# A nanobody on the strand face of a DUF1905 domain

The surface in question is a patch of strands on a bacterial DUF1905 domain-containing protein. It is greasy in the middle and more polar at its edges, with loops on one side and a short stretch of helix on the other. The binder is a nanobody, a single antibody domain that reaches its target mainly through three loops, CDR1, CDR2 and CDR3. Every structure here is a computed model, and every verdict on binding is read from such models; nothing was measured.

Target sequence: MWFFVDIAGEAADQIADYAFMRRLEFGRARGFGSVKVMARVGESRWSTSVFPNGDGQWMLPVKAAIRRAEAIADGDLVRGELALI

Starting nanobody: QVQLQESGGGLVQAGGSLRLSCAASGTIANAIFVGWYRQAPGKERELVAGIYRSGSTEYADSVKGRFTISRDNAKNTVYLQMNSLKPEDTAVYYCAVPKLRSEYTDDYYEYWGQGTQVTVSS

Co-folded model of the target and the binder:
Amino acid sequence: MWFFVDIAGEAADQIADYAFMRRLEFGRARGFGSVKVMARVGESRWSTSVFPNGDGQWMLPVKAAIRRAEAIADGDLVRGELALI
Amino acid sequence: QVQLQESGGGLVQAGGSLRLSCAASGTIANAIFVGWYRQAPGKERELVAGIYRSGSTEYADSVKGRFTISRDNAKNTVYLQMNSLKPEDTAVYYCAVPKLRSEYTDDYYEYWGQGTQVTVSS
Repeated sequence: MWFFVDIAGEAADQIADYAFMRRLEFGRARGFGSVKVMARVGESRWSTSVFPNGDGQWMLPVKAAIRRAEAIADGDLVRGELALI
Repeated sequence: QVQLQESGGGLVQAGGSLRLSCAASGTIANAIFVGWYRQAPGKERELVAGIYRSGSTEYADSVKGRFTISRDNAKNTVYLQMNSLKPEDTAVYYCAVPKLRSEYTDDYYEYWGQGTQVTVSS
């Protein structure tokens, strides 16, 4: 099961800007506009994609195993880092 | 596995309307995005319209104001209402849904339907 963490603020803006520049370079023939990232939350590090949710909003999928390892409860504010790759 | 079945294509005169349907075998309410794409002869497949998990929608500039995407979670179906059709809209239309693999975070797949032909005559 996937848990989604909403990405807000400056991080969402940076992802959107990156995604927009990628569209200009490659055209719009690629899937649904996901962006590859390296994610870090606490001691967990993994590569994944972040997905647009419309209107400049983005989502980070988090597997149940990572959710358990980092003790993320529903509704928690999650601190972490994303690196564009 | 998710199976997608497009329907509603056909021959229509310019200015006419068609409604395409994309029925899914798995729940579509879990999809993070559902897109309608089209491919005309000699051209690359392009996104026409999409609907996000939030309900927000996106349209190609060429169809804005004429096409409307909608989702009916109870019927597990996504629709593309196409009005004011032009010969340039002639293409095979596909619906597509991403699915994340449960074992690996960075693995995901796109599921595609077989396509439905839309032909708009002048």

Numbering runs sequentially along each chain, so it does not follow antibody numbering schemes.

In the starting model, the binder's Ile32 (CDR1) and Leu100 (CDR3) cover the target's greasy center: Phe4, Phe51, Met59, Trp2 and Pro61. Phe33, Pro98, Tyr108 and Glu110 gather around the target's Phe32. In CDR2, Tyr52 and Ser54 hold the strand at Pro52 to Gly54, and Ser56 hydrogen-bonds to Asp55. Each design below changes two binder residues at once, starting from the best design so far.

## 1. Ser54 to Gln, Tyr104 to Ile

Probably, swapping Ser54 to Gln in CDR2 and Tyr104 to Ile in CDR3 leaves the binder holding the target less tightly. Ser54 had contacted the target's Asn53 closely, with hydrogen bonds from both its backbone and its side chain. Tyr104 had no steady partner. The model does not place either new side chain reliably. Gln is longer than Ser, and may fit poorly in so close a contact. Neither swap is kept.

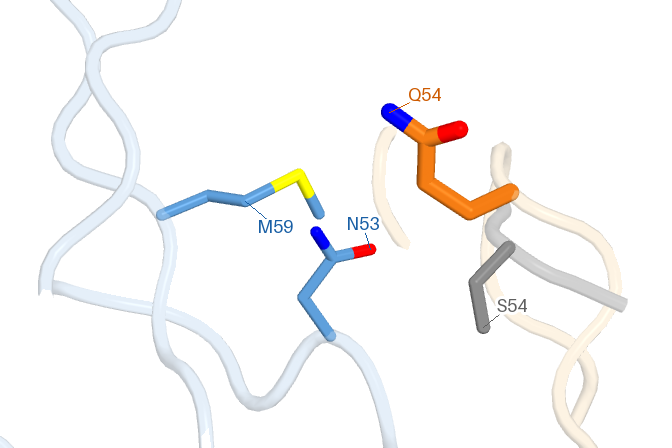
Close-up of Ser54 to Gln, with the old side chain in gray, the new one in orange, and the target's Asn53 and Met59 in blue. These views use one predicted model apiece and draw its polar contacts as dashes; the discussion ignores those that don't recur across predictions.

## 2. Leu100 to Thr, Tyr104 to Leu

Honestly, the mutant with Leu100 to Thr and Tyr104 to Leu, both in CDR3, looks like a large step backward in the predictions. Leu100 had been buried among the target's Trp2, Phe4, Phe51 and Pro61, while Tyr104 had no lasting contact. Where the new side chains settle is unclear. Thr is smaller and more polar than Leu, which probably suits this greasy pocket badly. The best design so far stays the starting one.

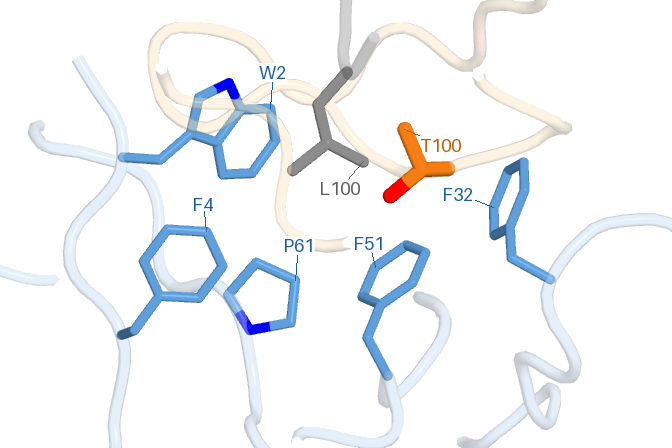
Close-up of Leu100 to Thr, laid onto the earlier design's pose, with the target's Trp2, Phe4, Phe32, Phe51 and Pro61.

## 3. Thr105 to Asp, Tyr108 to Lys

Change: Thr105 to Asp and Tyr108 to Lys, both in CDR3. Predicted effect on the binder's hold on the target: looser. Thr105 had touched the target's Thr48, and Tyr108 had lain against its Phe32. Neither replacement has a dependable position in the model. One plausible cost is the aromatic ring at 108, since Lys offers a charge where the neighbor is another ring. The pair is dropped, and the result cannot say which swap did the harm.

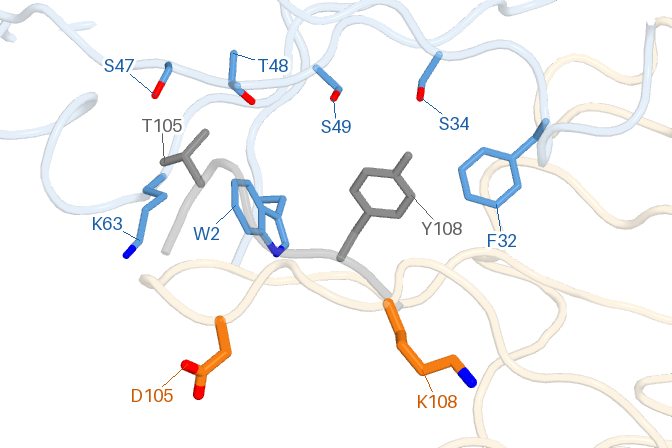
Close-up of Thr105 to Asp and Tyr108 to Lys, laid onto the earlier design's pose, with the target's Trp2, Phe32, Ser34, Ser47, Thr48, Ser49 and Lys63.

## 4. Ser56 to Gly, Tyr108 to Ile

For the variant with Ser56 to Gly in CDR2 and Tyr108 to Ile in CDR3, binding to the target probably deteriorates. Ser56 had hydrogen-bonded to the target's Asp55, and Tyr108 had rested on Phe32. The new contacts cannot be read with any certainty. Gly has no side chain, so it cannot replace the bond that Ser56 made, which may be part of the loss. The starting design remains the reference.

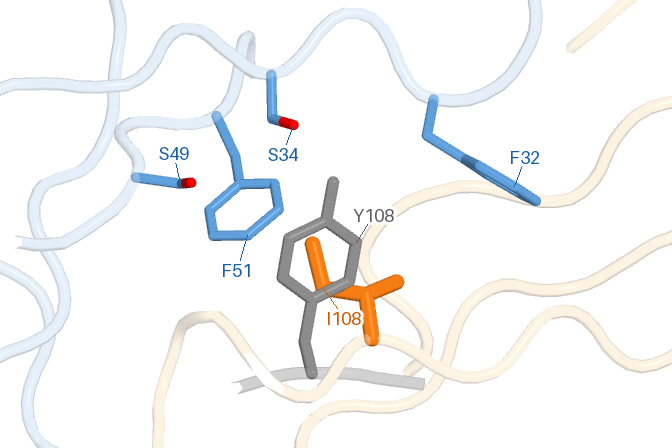
Close-up of Tyr108 to Ile, with the target's Phe32, Ser34, Ser49 and Phe51.

## 5. Asp106 to Tyr, Glu110 to Gln

Asp106 to Tyr with Glu110 to Gln, both in CDR3, likely makes the binder a much looser one than the best design so far. Asp106 had only grazed the target's Lys36, Ser47 and Thr48, and Glu110 had leaned on Phe32. The model leaves both new side chains unsettled. Both swaps remove a negative charge, and with Lys36 close to position 106 that may matter. Neither is carried forward.

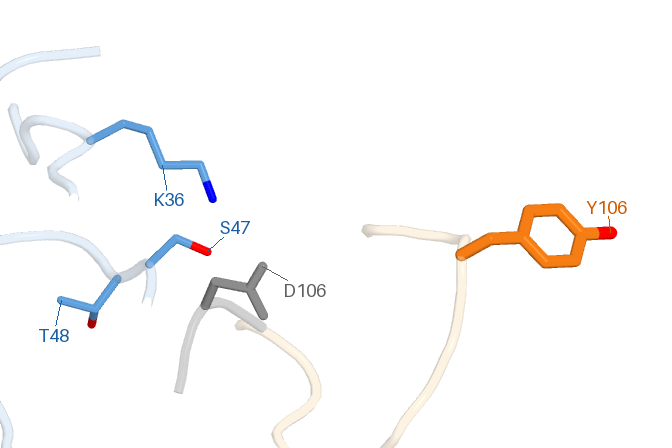
Close-up of Asp106 to Tyr, laid onto the earlier design's pose, with the target's Lys36, Ser47 and Thr48.

## 6. Ile32 to Tyr, Phe33 to Lys

Probably, swapping the CDR1 neighbors Ile32 to Tyr and Phe33 to Lys leaves the binder gripping the target less tightly. Ile32 had sat against the target's Phe4, Phe51 and Met59, and Phe33 against its Phe32. No trustworthy contacts emerge for the replacements. The pair brings a hydroxyl group and a positive charge to a largely greasy surface, a likely mismatch. The best design so far is unchanged.

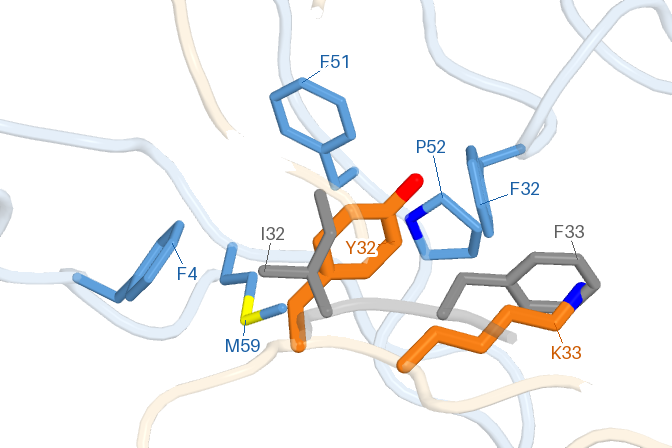
Close-up of Ile32 to Tyr and Phe33 to Lys, with the target's Phe4, Phe32, Phe51, Pro52 and Met59.

## 7. Pro98 to Tyr, Thr105 to Asp

Honestly, the mutant with Pro98 to Tyr and Thr105 to Asp, both in CDR3, looks like a large improvement in the predictions. Pro98 had only touched the target's Phe32. Tyr98 covers Phe32 and Gly31, and its side chain also hydrogen-bonds to the backbone of Gly31. Asp105 gives up Thr48 for faint contact with Trp2 and Lys63. Elsewhere, the binder's Glu103 gains a salt bridge with the target's Arg67, while Tyr108 and Glu110 leave Phe32.

Tyr offers both a ring and a hydroxyl group, which probably suits this spot. Still, the swaps came together, and Thr105 to Asp also appeared in a weaker pair. Both are kept, giving a new best design.

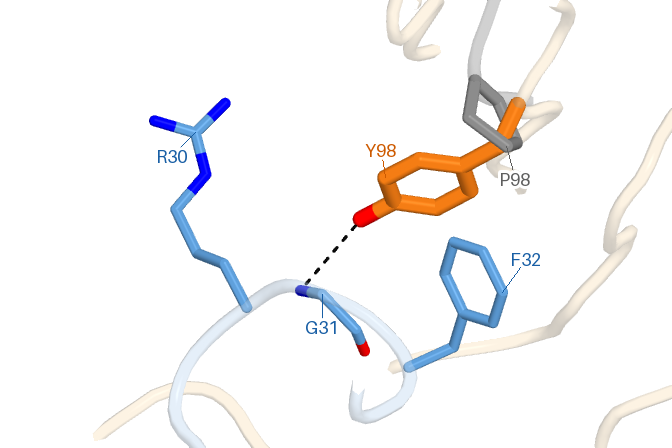
Close-up of Pro98 to Tyr, with the target's Arg30, Gly31 and Phe32.

## 8. Ile32 to Leu, Tyr104 to Asp

Change: Ile32 to Leu in CDR1 and Tyr104 to Asp in CDR3. Predicted effect on the binder's hold on the target: tighter. Leu32 touches the same four target residues as Ile32 did: Phe4, Phe32, Phe51 and Met59. Tyr104 had rested on Ala64; Asp104 lies loosely near Lys63, Ala64 and Ala65, where its negative charge may be welcome beside the lysine.

Nearby, Asp106 gains backbone hydrogen bonds to Thr48 and Ser49, and Asp107 a salt bridge with Arg30. In exchange, Tyr37 loses its bond to Gly31 and Leu100 its contact with Phe51. Both swaps join the best design so far.

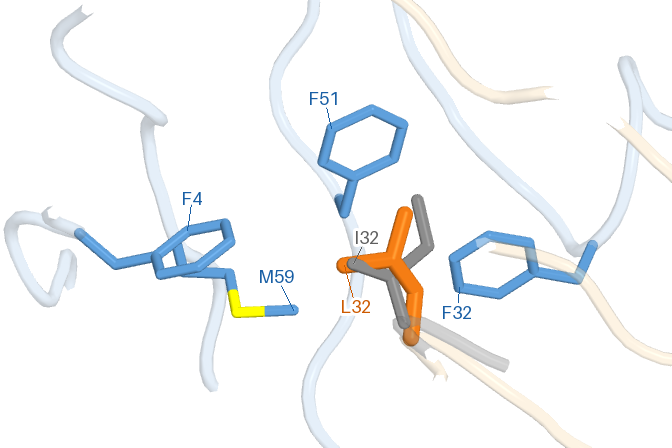
Close-up of Ile32 to Leu, with the target's Phe4, Phe32, Phe51 and Met59.

## 9. Ser54 to Asn, Ser56 to His

For the variant with Ser54 to Asn and Ser56 to His, both in CDR2, binding to the target probably deteriorates. On paper the new residues are busy. Asn54 keeps its side-chain bond to the backbone of the target's Asn53 and adds one to Asp55, though the bond from its own backbone is gone. His56 trades its hydrogen bond with Asp55 for one to the backbone of Gly54. Farther off, Tyr108 loses Gly31 and Asp106 loses Lys63. Larger side chains may disturb a snug edge, but the local contacts alone do not settle it. Both serines stay.

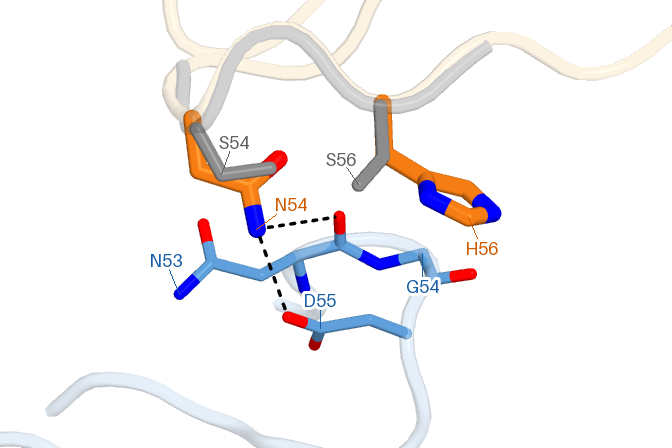
Close-up of Ser54 to Asn and Ser56 to His, with the target's Asn53, Gly54 and Asp55.

## 10. Arg101 to Glu, Glu103 to Val

Arg101 to Glu with Glu103 to Val, both in CDR3, likely makes the binder neither tighter nor looser than the best design so far. Arg101 had just grazed the target's Trp2, and Glu101 finds no steady partner. Glu103 had a salt bridge with Arg67, a hydrogen bond to the backbone of Met1, and contact with Ala64. Val103 loses the two polar links but touches both Met1 and Ala64. That greasy contact may offset the lost charge pairing. With no predicted gain, the swaps are not adopted.

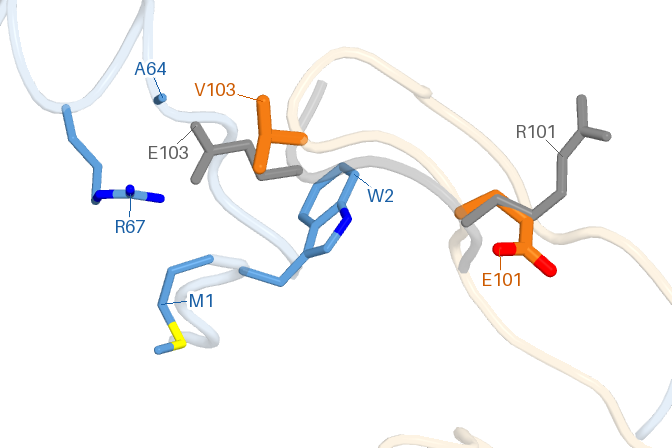
Close-up of Arg101 to Glu and Glu103 to Val, with the target's Met1, Trp2, Ala64 and Arg67.

## 11. Ser54 to Thr, Tyr98 to Ile

Probably, swapping Ser54 to Thr in CDR2 and Tyr98 to Ile in CDR3 leaves the binder holding the target far less tightly. Thr54 keeps its side-chain bond to Asn53 but loses the one from its backbone. Ile98 still meets the target's Phe32 but no longer Gly31. Asp106 also gives up its backbone bonds to Thr48 and Ser49. Losing the aromatic ring at 98 is a reasonable suspect, though the pair does not isolate it. Neither swap is retained.

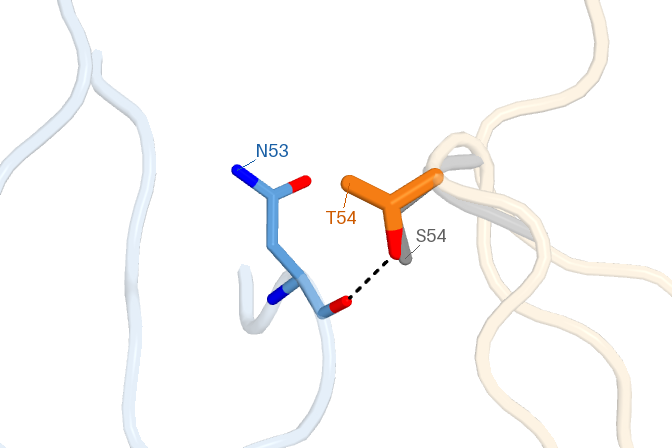
Close-up of Ser54 to Thr, with the target's Asn53.

## 12. Leu32 to Ile, Tyr108 to His

Honestly, the mutant with Leu32 to Ile in CDR1 and Tyr108 to His in CDR3 looks like a step backward in the predictions. Ile32 meets the same four target residues as Leu32, so that list explains nothing. In the best design so far, Tyr108 touches Gly31 and Phe51 and hydrogen-bonds to the backbone of Gly31; His108 keeps only Phe51. Asp106 again loses its backbone bonds to Thr48 and Ser49. The smaller His ring may simply reach less of the surface. Leu32 and Tyr108 stay.

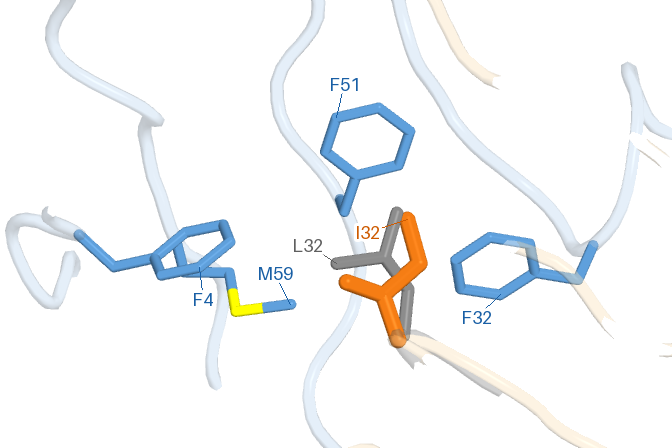
Close-up of Leu32 to Ile, with the target's Phe4, Phe32, Phe51 and Met59.

## 13. Asn30 to Leu, Tyr52 to Trp

Change: Asn30 to Leu in CDR1 and Tyr52 to Trp in CDR2. Predicted effect on the binder's hold on the target: much looser. Trp52 covers exactly what Tyr52 did, namely Phe32, Pro52, Asn53 and Gly54. Asn30 had only skimmed Trp2, and Leu30 has no steady contact. The visible losses lie in CDR3, where Asp106 and Asp107 each drop a hydrogen bond to Ser49, and Tyr108 drops its bond to Gly31. Trp's extra bulk might shift the loops, but the contacts do not really account for so large a drop. The best design so far stands.

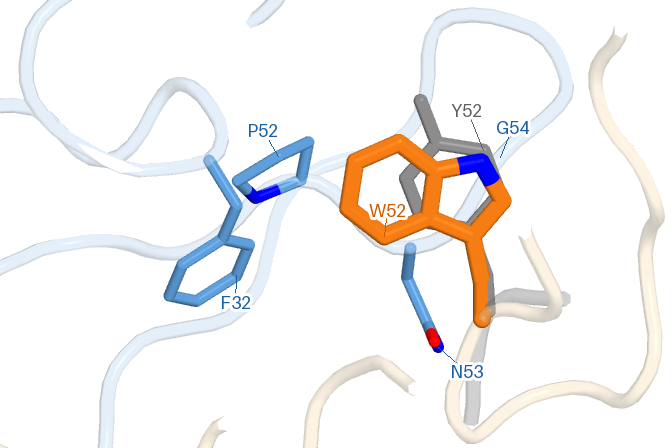
Close-up of Tyr52 to Trp, with the target's Phe32, Pro52, Asn53 and Gly54.

## 14. Tyr98 to Asp, Arg101 to Pro

For the variant with Tyr98 to Asp and Arg101 to Pro, both in CDR3, binding to the target probably deteriorates. Asp98 still touches Phe32 but loses Gly31, and Pro101 loses the faint brush with Trp2. Next door, the backbone bond from Ser102 to Trp2 disappears, as does the one from Asp106 to Thr48. Asp is small and charged, a likely poor stand-in for a ring against Phe32. Neither swap goes forward.

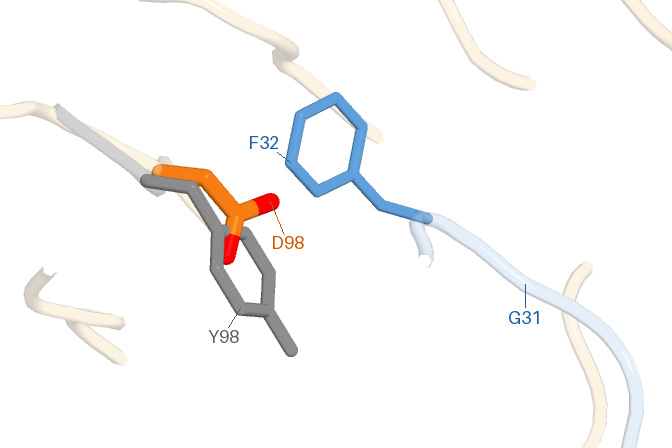
Close-up of Tyr98 to Asp, with the target's Gly31 and Phe32.

## 15. Ser54 to Gln, Tyr108 to Gln

Ser54 to Gln in CDR2 with Tyr108 to Gln in CDR3 likely makes the binder a looser one than the best design so far. Gln54 keeps its backbone bond to Asn53 but not the side-chain one, and the neighboring Ser56 loses Asp55. Gln108 holds on to Phe51 but gives up Gly31. Leu100 does gain contact with Phe51 and Asp106 with Trp2, which evidently is not enough in the prediction. Gln lacks Tyr's ring, a possible handicap beside Phe51. Both positions revert.

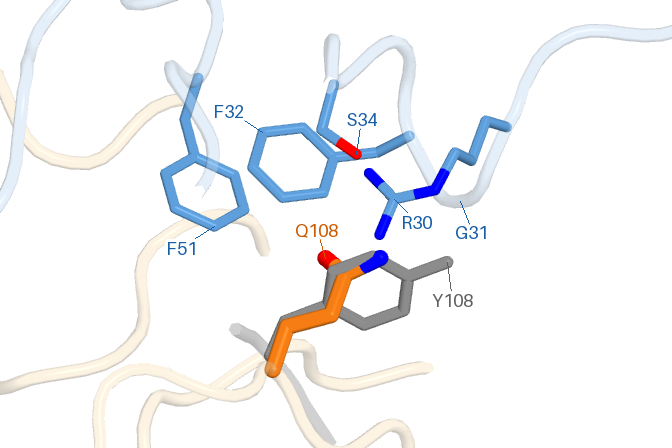
Close-up of Tyr108 to Gln, with the target's Arg30, Gly31, Phe32, Ser34 and Phe51.

## 16. Ser102 to Ala, Tyr108 to Glu

Probably, swapping Ser102 to Ala and Tyr108 to Glu, both in CDR3, leaves the binder holding the target more tightly. Ser102 had met Trp2 through a backbone hydrogen bond, and Ala102 makes the same one. Glu108 leaves Gly31 but keeps Phe51 and forms a hydrogen bond with Ser34.

Around them, Leu100 regains Phe51. Asp106 trades its backbone bonds for a side-chain bond to Thr48, and Asp107 lets go of Arg30. The polar link to Ser34 is a plausible source of the gain, though the pair was not separated. Both swaps enter the new best design.

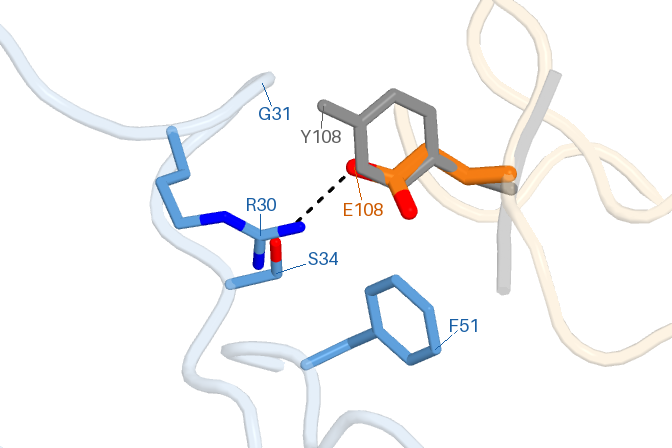
Close-up of Tyr108 to Glu, with the target's Arg30, Gly31, Ser34 and Phe51.

## 17. Arg53 to Glu, Asp107 to Thr

Honestly, the mutant with Arg53 to Glu in CDR2 and Asp107 to Thr in CDR3 looks like a step backward in the predictions. Arg53 had lain along the target's Phe4 and Met59; Glu53 leaves both and hydrogen-bonds to Asn53 instead. Asp107 had a salt bridge with Lys36, and Thr107 has no steady contact. Thr carries no charge to pair with the lysine, a likely part of the loss. Arg53 and Asp107 remain.

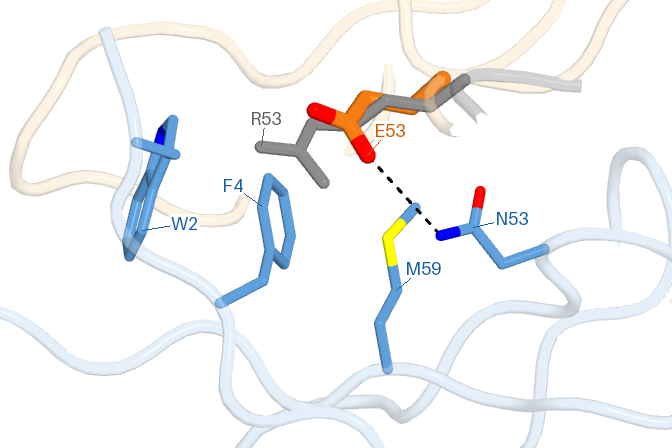
Close-up of Arg53 to Glu, with the target's Trp2, Phe4, Asn53 and Met59.

## 18. Phe33 to Arg, Ser54 to Val

Change: Phe33 to Arg in CDR1 and Ser54 to Val in CDR2. Predicted effect on the binder's hold on the target: much looser. Arg33 still lies against Phe32. Val54 still touches Asn53 but makes neither of the hydrogen bonds Ser54 had, and a new one from Ser56 to the backbone of Asn53 does not make up for them. Val's side chain cannot hydrogen-bond, which probably contributes. Neither swap is kept.

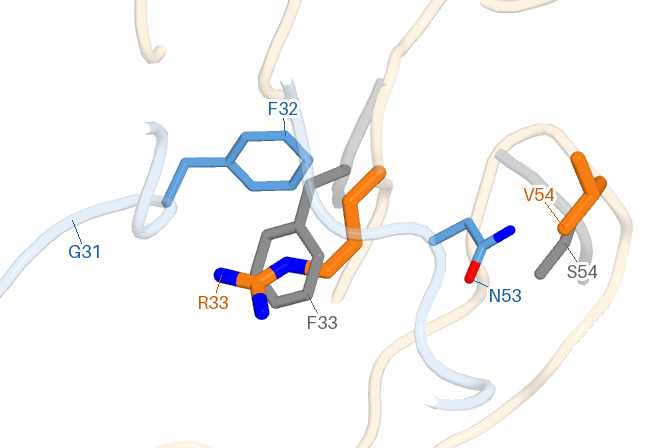
Close-up of Phe33 to Arg and Ser54 to Val, with the target's Gly31, Phe32 and Asn53.

## The best design overall

The overall best is the design from the sixteenth round. It carries Ile32 to Leu, Pro98 to Tyr, Ser102 to Ala, Tyr104 to Asp, Thr105 to Asp and Tyr108 to Glu, and is predicted to bind far better than the starting nanobody.

Final sequence: QVQLQESGGGLVQAGGSLRLSCAASGTIANALFVGWYRQAPGKERELVAGIYRSGSTEYADSVKGRFTISRDNAKNTVYLQMNSLKPEDTAVYYCAVYKLRAEDDDDEYEYWGQGTQVTVSS

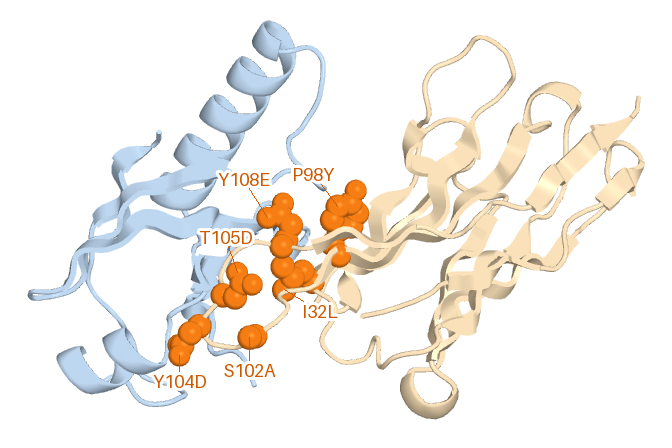
The whole final complex, with the target in pale blue, the binder in pale orange, and the side chains that differ from the start as orange spheres.

## What this target wants from a binder

The predictions favor a greasy center. Leu100 fills the pocket formed by the target's Trp2, Phe4, Phe51 and Pro61, and the one pair that put Thr there did much worse. Position 32 wants a greasy side chain too. Leu sits in the best design, but Ile makes the same contacts, so any preference between them is unproven. Phe33 is best left alone, since both pairs that gave it a positive charge lost ground.

Against the target's Gly31 and Phe32, Tyr98 is the favored choice; pairs with Ile or Asp there fell back. At the CDR2 edge, Ser54 looks hard to replace: Gln, Asn, Thr and Val all appeared in weaker pairs, and each lost at least one hydrogen bond to Asn53 wherever the model showed the contacts. Ser56 and Tyr52 also look worth keeping.

The rim near Lys36, Lys63 and Arg67 favors acidic side chains. In the final model, Asp106 pairs with Lys63, Asp107 with Lys36, and Glu103 with Arg67, although the Glu103 pairing may be dispensable. At position 108, Glu is predicted to do better than Tyr, while Lys, Ile, His and Gln all came in weaker pairs.

The things to avoid are polar or charged swaps in the greasy center, extra bulk at the CDR2 serines, and loss of acidic residues facing the lysines. Because every swap came with a partner, these remain leanings rather than rules. Thr105 to Asp shows why: it appeared in both a weaker pair and a much stronger one.